# Mutating a minibinder against a GNAT family acetyltransferase

The target is an acetyltransferase (GNAT) family protein from Methanomicrobia, or possibly one domain of it: MVTLGGDIDIFAVSEWDAEALLALYRAGGWWKEEWDPSHIPVLVRSTFSFVVAVHRQSGRTVGMGRAISDGVSDAYIQDLVVLPEFRNRGVGKALLMRLVDICRARGISWIALVAEPGTSDFYRESGFVVMEGHIPMRYQGGERTC

The starting design is a minibinder of 71 residues: DDDDEEERAERLLRNFISVIDNDFPDLDDETKEAVKRLLRVLAEKYKKGKIREFRLAFFEILELAQALEAQ

The predicted pose of the binder on its target:
Amino acid sequence: MVTLGGDIDIFAVSEWDAEALLALYRAGGWWKEEWDPSHIPVLVRSTFSFVVAVHRQSGRTVGMGRAISDGVSDAYIQDLVVLPEFRNRGVGKALLMRLVDICRARGISWIALVAEPGTSDFYRESGFVVMEGHIPMRYQGGERTC
Amino acid sequence: DDDDEEERAERLLRNFISVIDNDFPDLDDETKEAVKRLLRVLAEKYKKGKIREFRLAFFEILELAQALEAQ
Repeated sequence: MVTLGGDIDIFAVSEWDAEALLALYRAGGWWKEEWDPSHIPVLVRSTFSFVVAVHRQSGRTVGMGRAISDGVSDAYIQDLVVLPEFRNRGVGKALLMRLVDICRARGISWIALVAEPGTSDFYRESGFVVMEGHIPMRYQGGERTC
Repeated sequence: DDDDEEERAERLLRNFISVIDNDFPDLDDETKEAVKRLLRVLAEKYKKGKIREFRLAFFEILELAQALEAQ
């Protein structure tokens, strides 16, 4: 468990309030309204590590992130988001570093991500480096579905 | 209204149990189960209009669980 400034707690979880997580996926711009919200509990349960940020005074879930891994080779961090009114307070870094710490504690040293446009400085400040010569690629015919 | 408060207490309980199970890797299983039993008792005690008190009790339990894990 990590507590940021006595105000925000960072937890690793295998289950969480789906409505709170839906609001975070919307804040990240990743949610399509035709998707089924009942997929969120499945996603959380099946993820190698899922973390949430909770504002202690209000009980609100104000951030999340997750690591995808088989537990023995590599991990990829994605879905890192903080609600707008809680941004620039170190919450995103705390979520990211909690995921890194969990992966490393489980023996995973290759931890990667694809940074959203304009966010590379945030990740560099947290110990990530650009993978020179590597190009992220997406299958042309595929879109995420819920 | 009473159903809404009970539903909120049940959701909080599930969230809190998940934290105990996933965020304390060095806490032994017997201690985790004892903490979860306490959380179930507290959810029942606070389900009628005392959700804030339930959350506050959980944070005290978290601090205790952290101290026990650090031993």

The site centres on a target strand carrying F11 and A12 and the following loop, V13 to D17. Binder helix 1 lies along this stretch, presenting R14, N15, S18, V19, N22 and D23, the last of which also reaches target M1 and R98. Binder helix 3 meets target M1 and F11 and a second target loop, R56 to G59.

All the structures and binding effects described here are computed, and however reasonable they look, none has been measured. Each mutant is made from and compared with the template, meaning the best design so far.

## Mutant 1: N22H

N22H is expected to reduce affinity. Binder N22 rests against target A12, V13 and S14 and hydrogen bonds to S14. Histidine keeps the hydrogen bond but loses touch with A12, which suggests that its ring follows this stretch less closely than the small amide does.

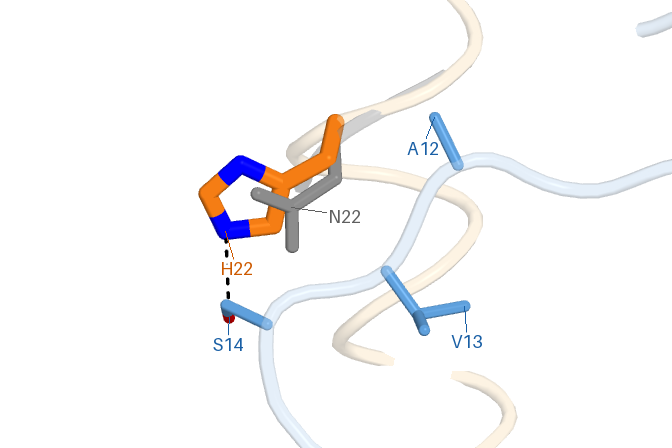
Binder mutation N22H beside target A12, V13 and S14, with the old side chain in gray, the new one in orange and target residues in blue. Dashes in these pictures mark polar contacts in a single prediction; the description keeps to bonds found in a majority of the models.

## Mutant 2: N15W/S18Y

Predicted affinity is far lower for N15W/S18Y. In the template, binder N15 touches target W16 and hydrogen bonds to the backbone of D17, while binder S18 bonds to the backbone of target S14 and E15. Neither new residue can be placed reliably. Large aromatics probably cannot reproduce such close approaches to the backbone, though their separate effects are unknown.

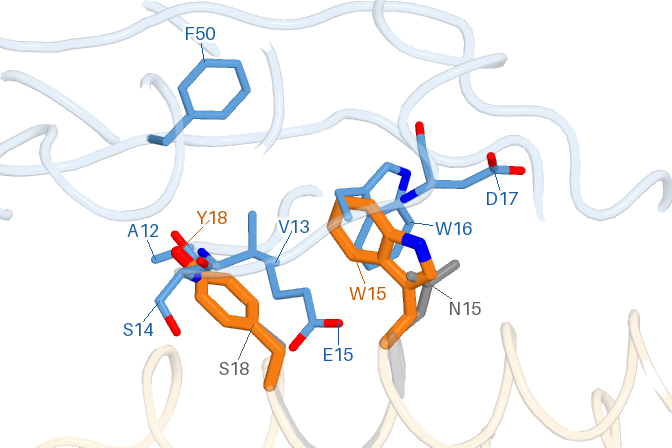
N15W/S18Y overlaid on the template's pose, near target A12 to D17 and F50.

## Mutant 3: Q66R

Q66R leaves predicted affinity about the same and is not kept. Both glutamine and arginine touch target M1 from helix 3, and the added positive charge finds no steady partner.

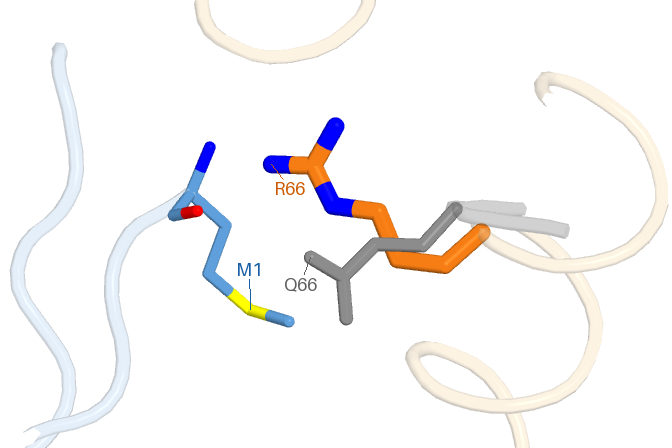
Q66R next to target M1.

## Mutant 4: N22L

The N22L mutant ranks worse. Leucine is roughly the size of asparagine, but its side chain cannot hydrogen bond to target S14. That loss is a plausible cause, although the model leaves the leucine's contacts uncertain.

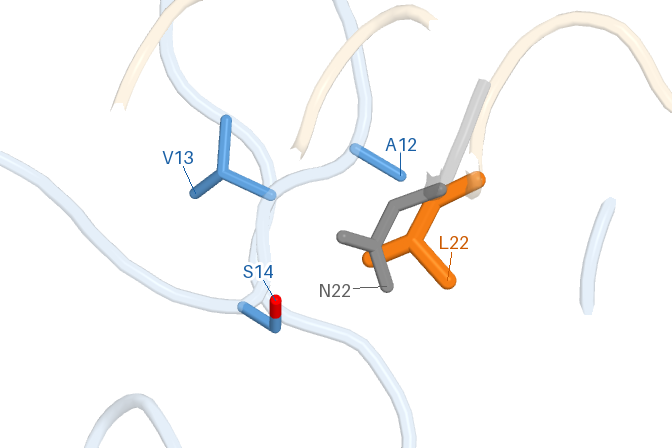
N22L with target A12, V13 and S14.

## Mutant 5: V19L

With V19L, predicted affinity decreases. Binder V19 sits against the aromatic target residues F11 and W16, a hydrophobic contact in an otherwise polar row. The leucine's position is unsettled, but since it is also hydrophobic, its extra length or different branching is the likelier problem.

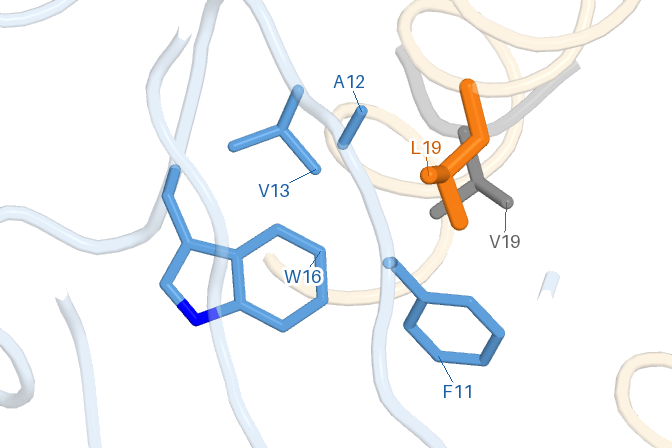
V19L superimposed on the template's pose, with target F11, A12, V13 and W16.

## Mutant 6: S18K/N22L

S18K/N22L comes out far behind in the prediction. It removes the serine and asparagine that hydrogen bond to target S14 and E15, and no dependable arrangement emerges for their replacements. N22L alone is less damaging, so the long lysine appears to add a penalty where serine fits close to the target backbone.

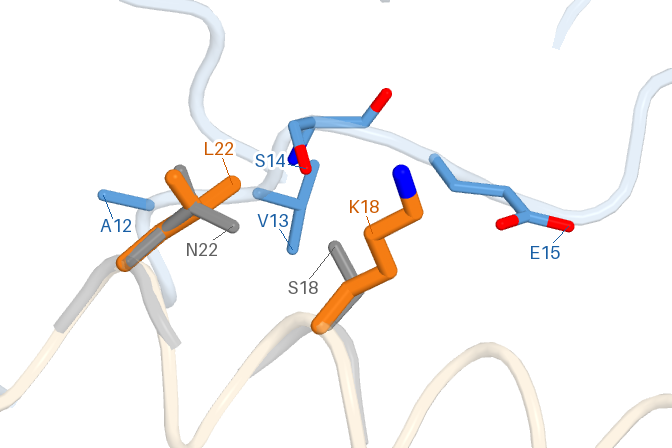
S18K/N22L laid onto the template's pose, alongside target A12 to E15.

## Mutant 7: V19P/N22L

Predicted affinity is lower with V19P/N22L. Binder P19 still touches target F11 but no longer W16, and binder L22 covers target A12 to S14 without the hydrogen bond.

Nearby contacts shift too. Binder S18 leaves target E15 and leans on S14. At target M1, binder D23 trades its packing for a hydrogen bond between backbones, and binder F24 comes into contact. These gains apparently fail to cover the losses. Proline can distort a helix, but N22L alone also ranks worse, so the proline's share is unclear.

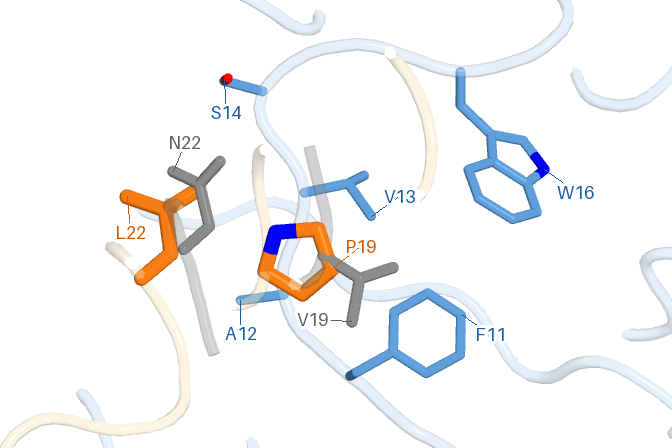
V19P/N22L facing target F11 to S14 and W16.

## Mutant 8: L38M/K50Q

L38M/K50Q ranks about level with the template and is not carried forward. Binder position 38 lies in helix 2 and position 50 in a loop. Neither makes lasting contact with the target before or after mutation, which fits the neutral result.

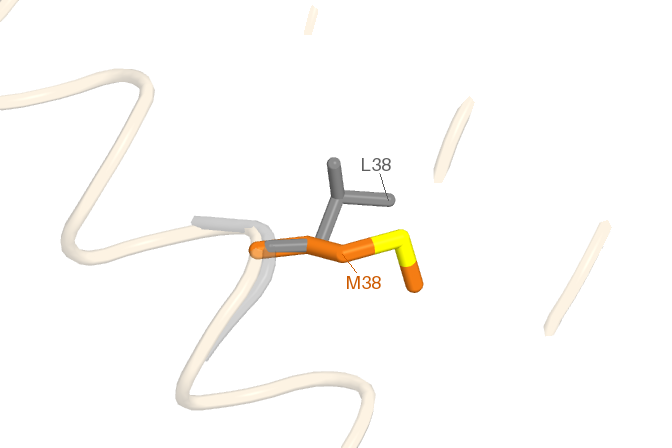
L38M, with no target residue near enough to be drawn.

## Mutant 9: V19M

V19M is expected to reduce affinity greatly. The compact valine against target F11 and W16 gives way to a long, flexible side chain whose placement is uncertain. As with leucine, being hydrophobic seems insufficient here, and shape probably matters.

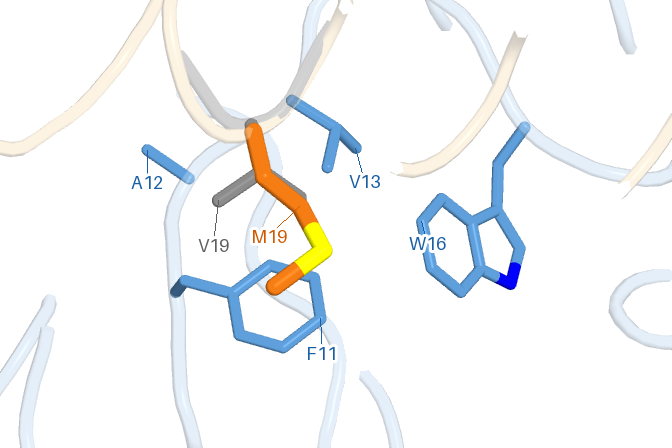
V19M near target F11, A12, V13 and W16.

## Mutant 10: V19Y/R55F

The V19Y/R55F mutant ranks far worse. Binder R55, in helix 3, hydrogen bonds to the backbone of target Q57 and touches G59. A phenylalanine side chain cannot make that bond, and tyrosine at binder position 19 may crowd target F11 and W16. The model settles neither new residue, and either could be responsible.

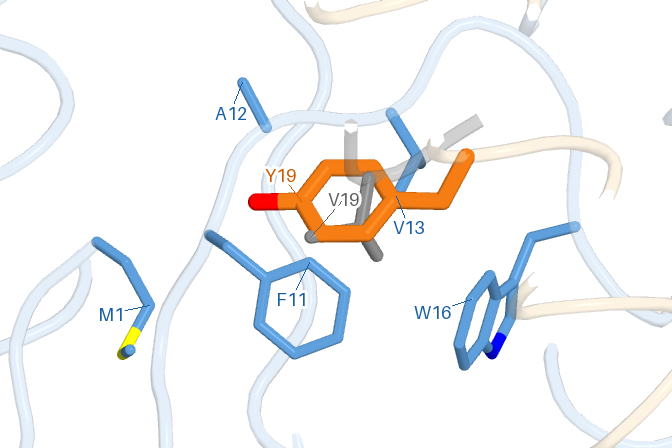
V19Y with target M1, F11, A12, V13 and W16.

## Mutant 11: S18H/D23Q

Predicted affinity decreases sharply for S18H/D23Q. Binder D23 touches target M1, F11 and A12, hydrogen bonds to the backbone of M1 and A12, and forms a salt bridge with R98. Glutamine is longer and uncharged, while histidine puts a ring in place of the small hydroxyl of binder S18. The new contacts are unresolved, but both sets of backbone hydrogen bonds may be disturbed.

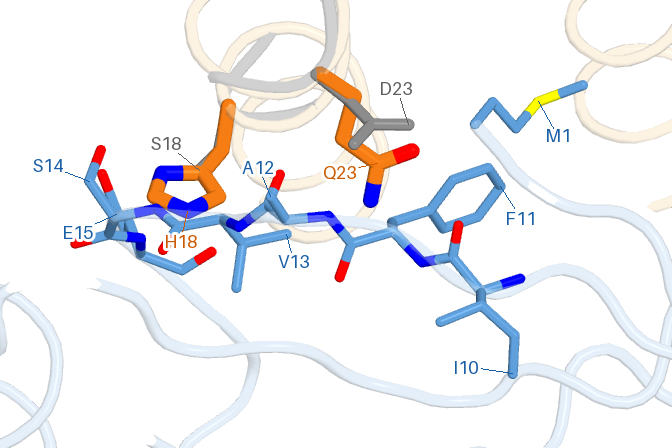
S18H/D23Q overlaid on the template's pose, with target M1 and I10 to E15.

## Mutant 12: D23F/Q66F

D23F/Q66F falls far behind in the prediction, so the starting design remains the template. Both original residues touch target M1, and neither phenylalanine takes a well-defined position. Losing the polar links from binder D23 to the target backbone and R98 is a reasonable explanation, though Q66F may contribute.

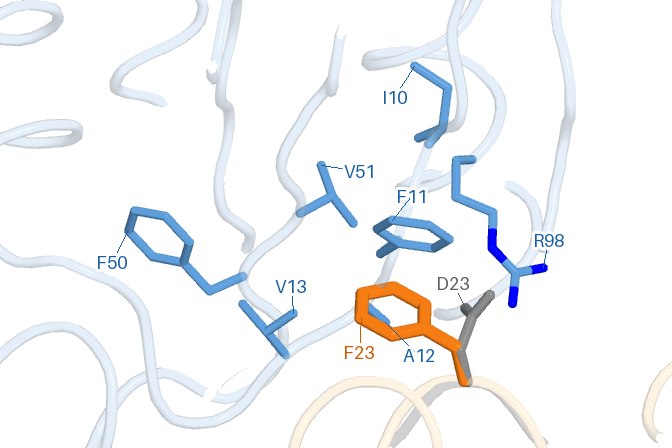
D23F laid onto the template's pose, among target I10 to V13, F50, V51 and R98.

## Mutant 13: E63D

E63D is expected to enhance affinity, and this mutant becomes the template. Binder E63, in helix 3, forms a salt bridge with target R56, and aspartate preserves it with one methylene fewer. Elsewhere, binder F24 now touches target M1 and binder F59 reaches target V54. The shorter bridge may let the binder settle closer and bring these hydrophobic groups together.

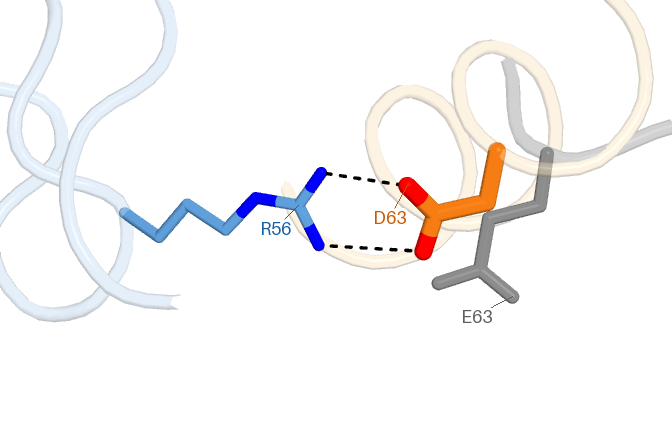
E63D opposite target R56.

## Mutant 14: D1S/V19I

D1S/V19I ranks worse than the new template. Binder position 1 has no stable target contact in either form. In this template binder V19 touches only target F11, whereas isoleucine also reaches W16. Binder N15 and R55 gain hydrogen bonds to the backbone of target D17 and Q57, respectively.

However, binder F24 loses target M1 and binder F59 loses target V54, the contacts that arrived with E63D. The larger isoleucine may nudge the binder out of that arrangement, although its effect is not separated from that of D1S.

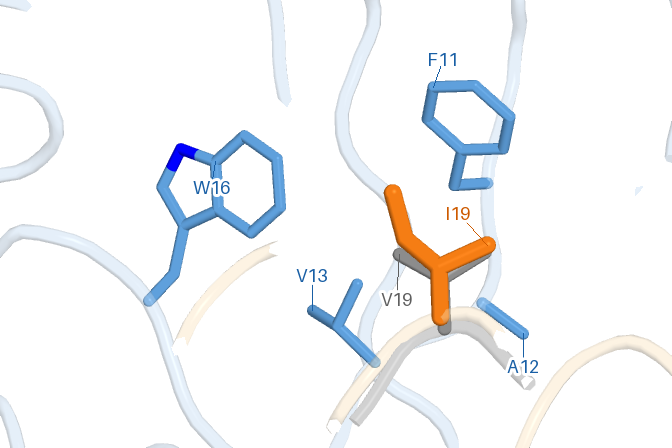
V19I beside target F11, A12, V13 and W16.

## Mutant 15: N22H

On the E63D template, N22H gives much lower predicted affinity. Histidine retains the contacts with target A12, V13 and S14, including the hydrogen bond, so the contacts do not explain the drop. They also caution against blaming the earlier N22H result solely on the loss of A12.

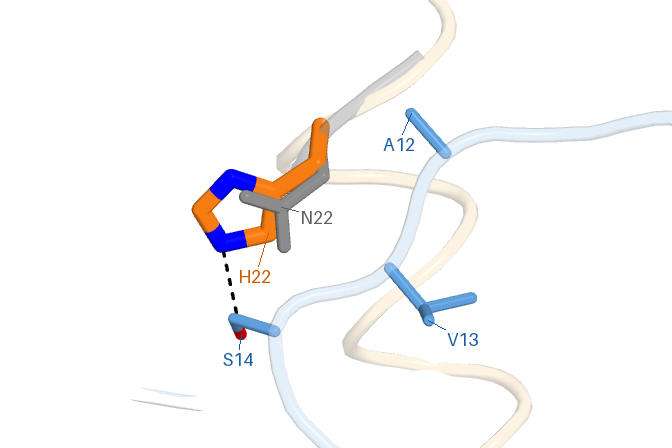
N22H on the E63D template, with target A12, V13 and S14.

## Mutant 16: D23N/L62V

Predicted affinity increases with D23N/L62V, and both mutations are kept. Binder N23 still touches target F11 and A12 and bonds to the A12 backbone, while a hydrogen bond replaces the salt bridge to target R98. Binder V62 stays against target F11. Both positions let go of target M1, as do binder F24 and Q66.

Meanwhile, binder F58 and F59 gain contact with target F11, and binder N15 bonds to the backbone of target D17. Binder N22 loses its packing against target S14 but keeps that hydrogen bond. The smaller valine may make room for the aromatic rings to gather around F11, but neither mutation is tested alone, so the credit belongs to the pair.

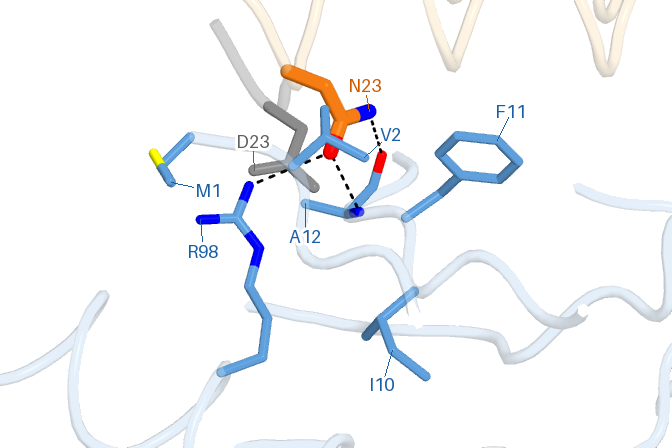
D23N among target M1, V2, I10, F11, A12 and R98.

## The final design: D23N/L62V/E63D

The best design overall carries D23N/L62V/E63D. It ranks far better than the start, and its interface is predicted with confidence.

Its sequence is: DDDDEEERAERLLRNFISVIDNNFPDLDDETKEAVKRLLRVLAEKYKKGKIREFRLAFFEIVDLAQALEAQ

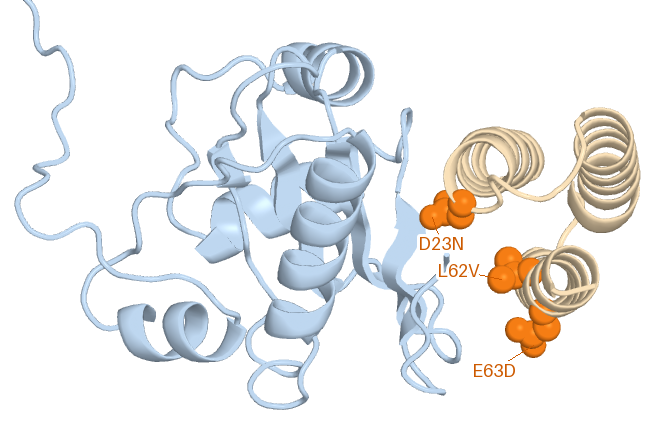
The whole final complex, with the target in pale blue, the binder in pale orange and the side chains of D23N/L62V/E63D as orange spheres.

## What this target wants from a binder

Along helix 1, the predictions favor short polar side chains that hydrogen bond to the target's strand and loop. Binder N15 pairs with target D17, binder S18 with target S14 and E15, binder N22 with target S14, and binder N23 with target A12 and R98. Binder R14 adds a salt bridge to target E15. At binder position 19, facing target F11 and W16, every mutant that replaces valine ranks lower.

On helix 3, they favor a hydrophobic group of F58, F59 and V62 around target F11, and the short acidic D63 opposite target R56. Contact with target M1 appears dispensable, as does a negative charge at binder position 23.

The predictions argue against histidine or leucine at binder position 22 and longer side chains at 19. Bulky residues at 15, 18 and 23 also look unfavorable, though that evidence comes only from double mutants. The favored changes are conservative ones that keep a side chain's size or shorten it.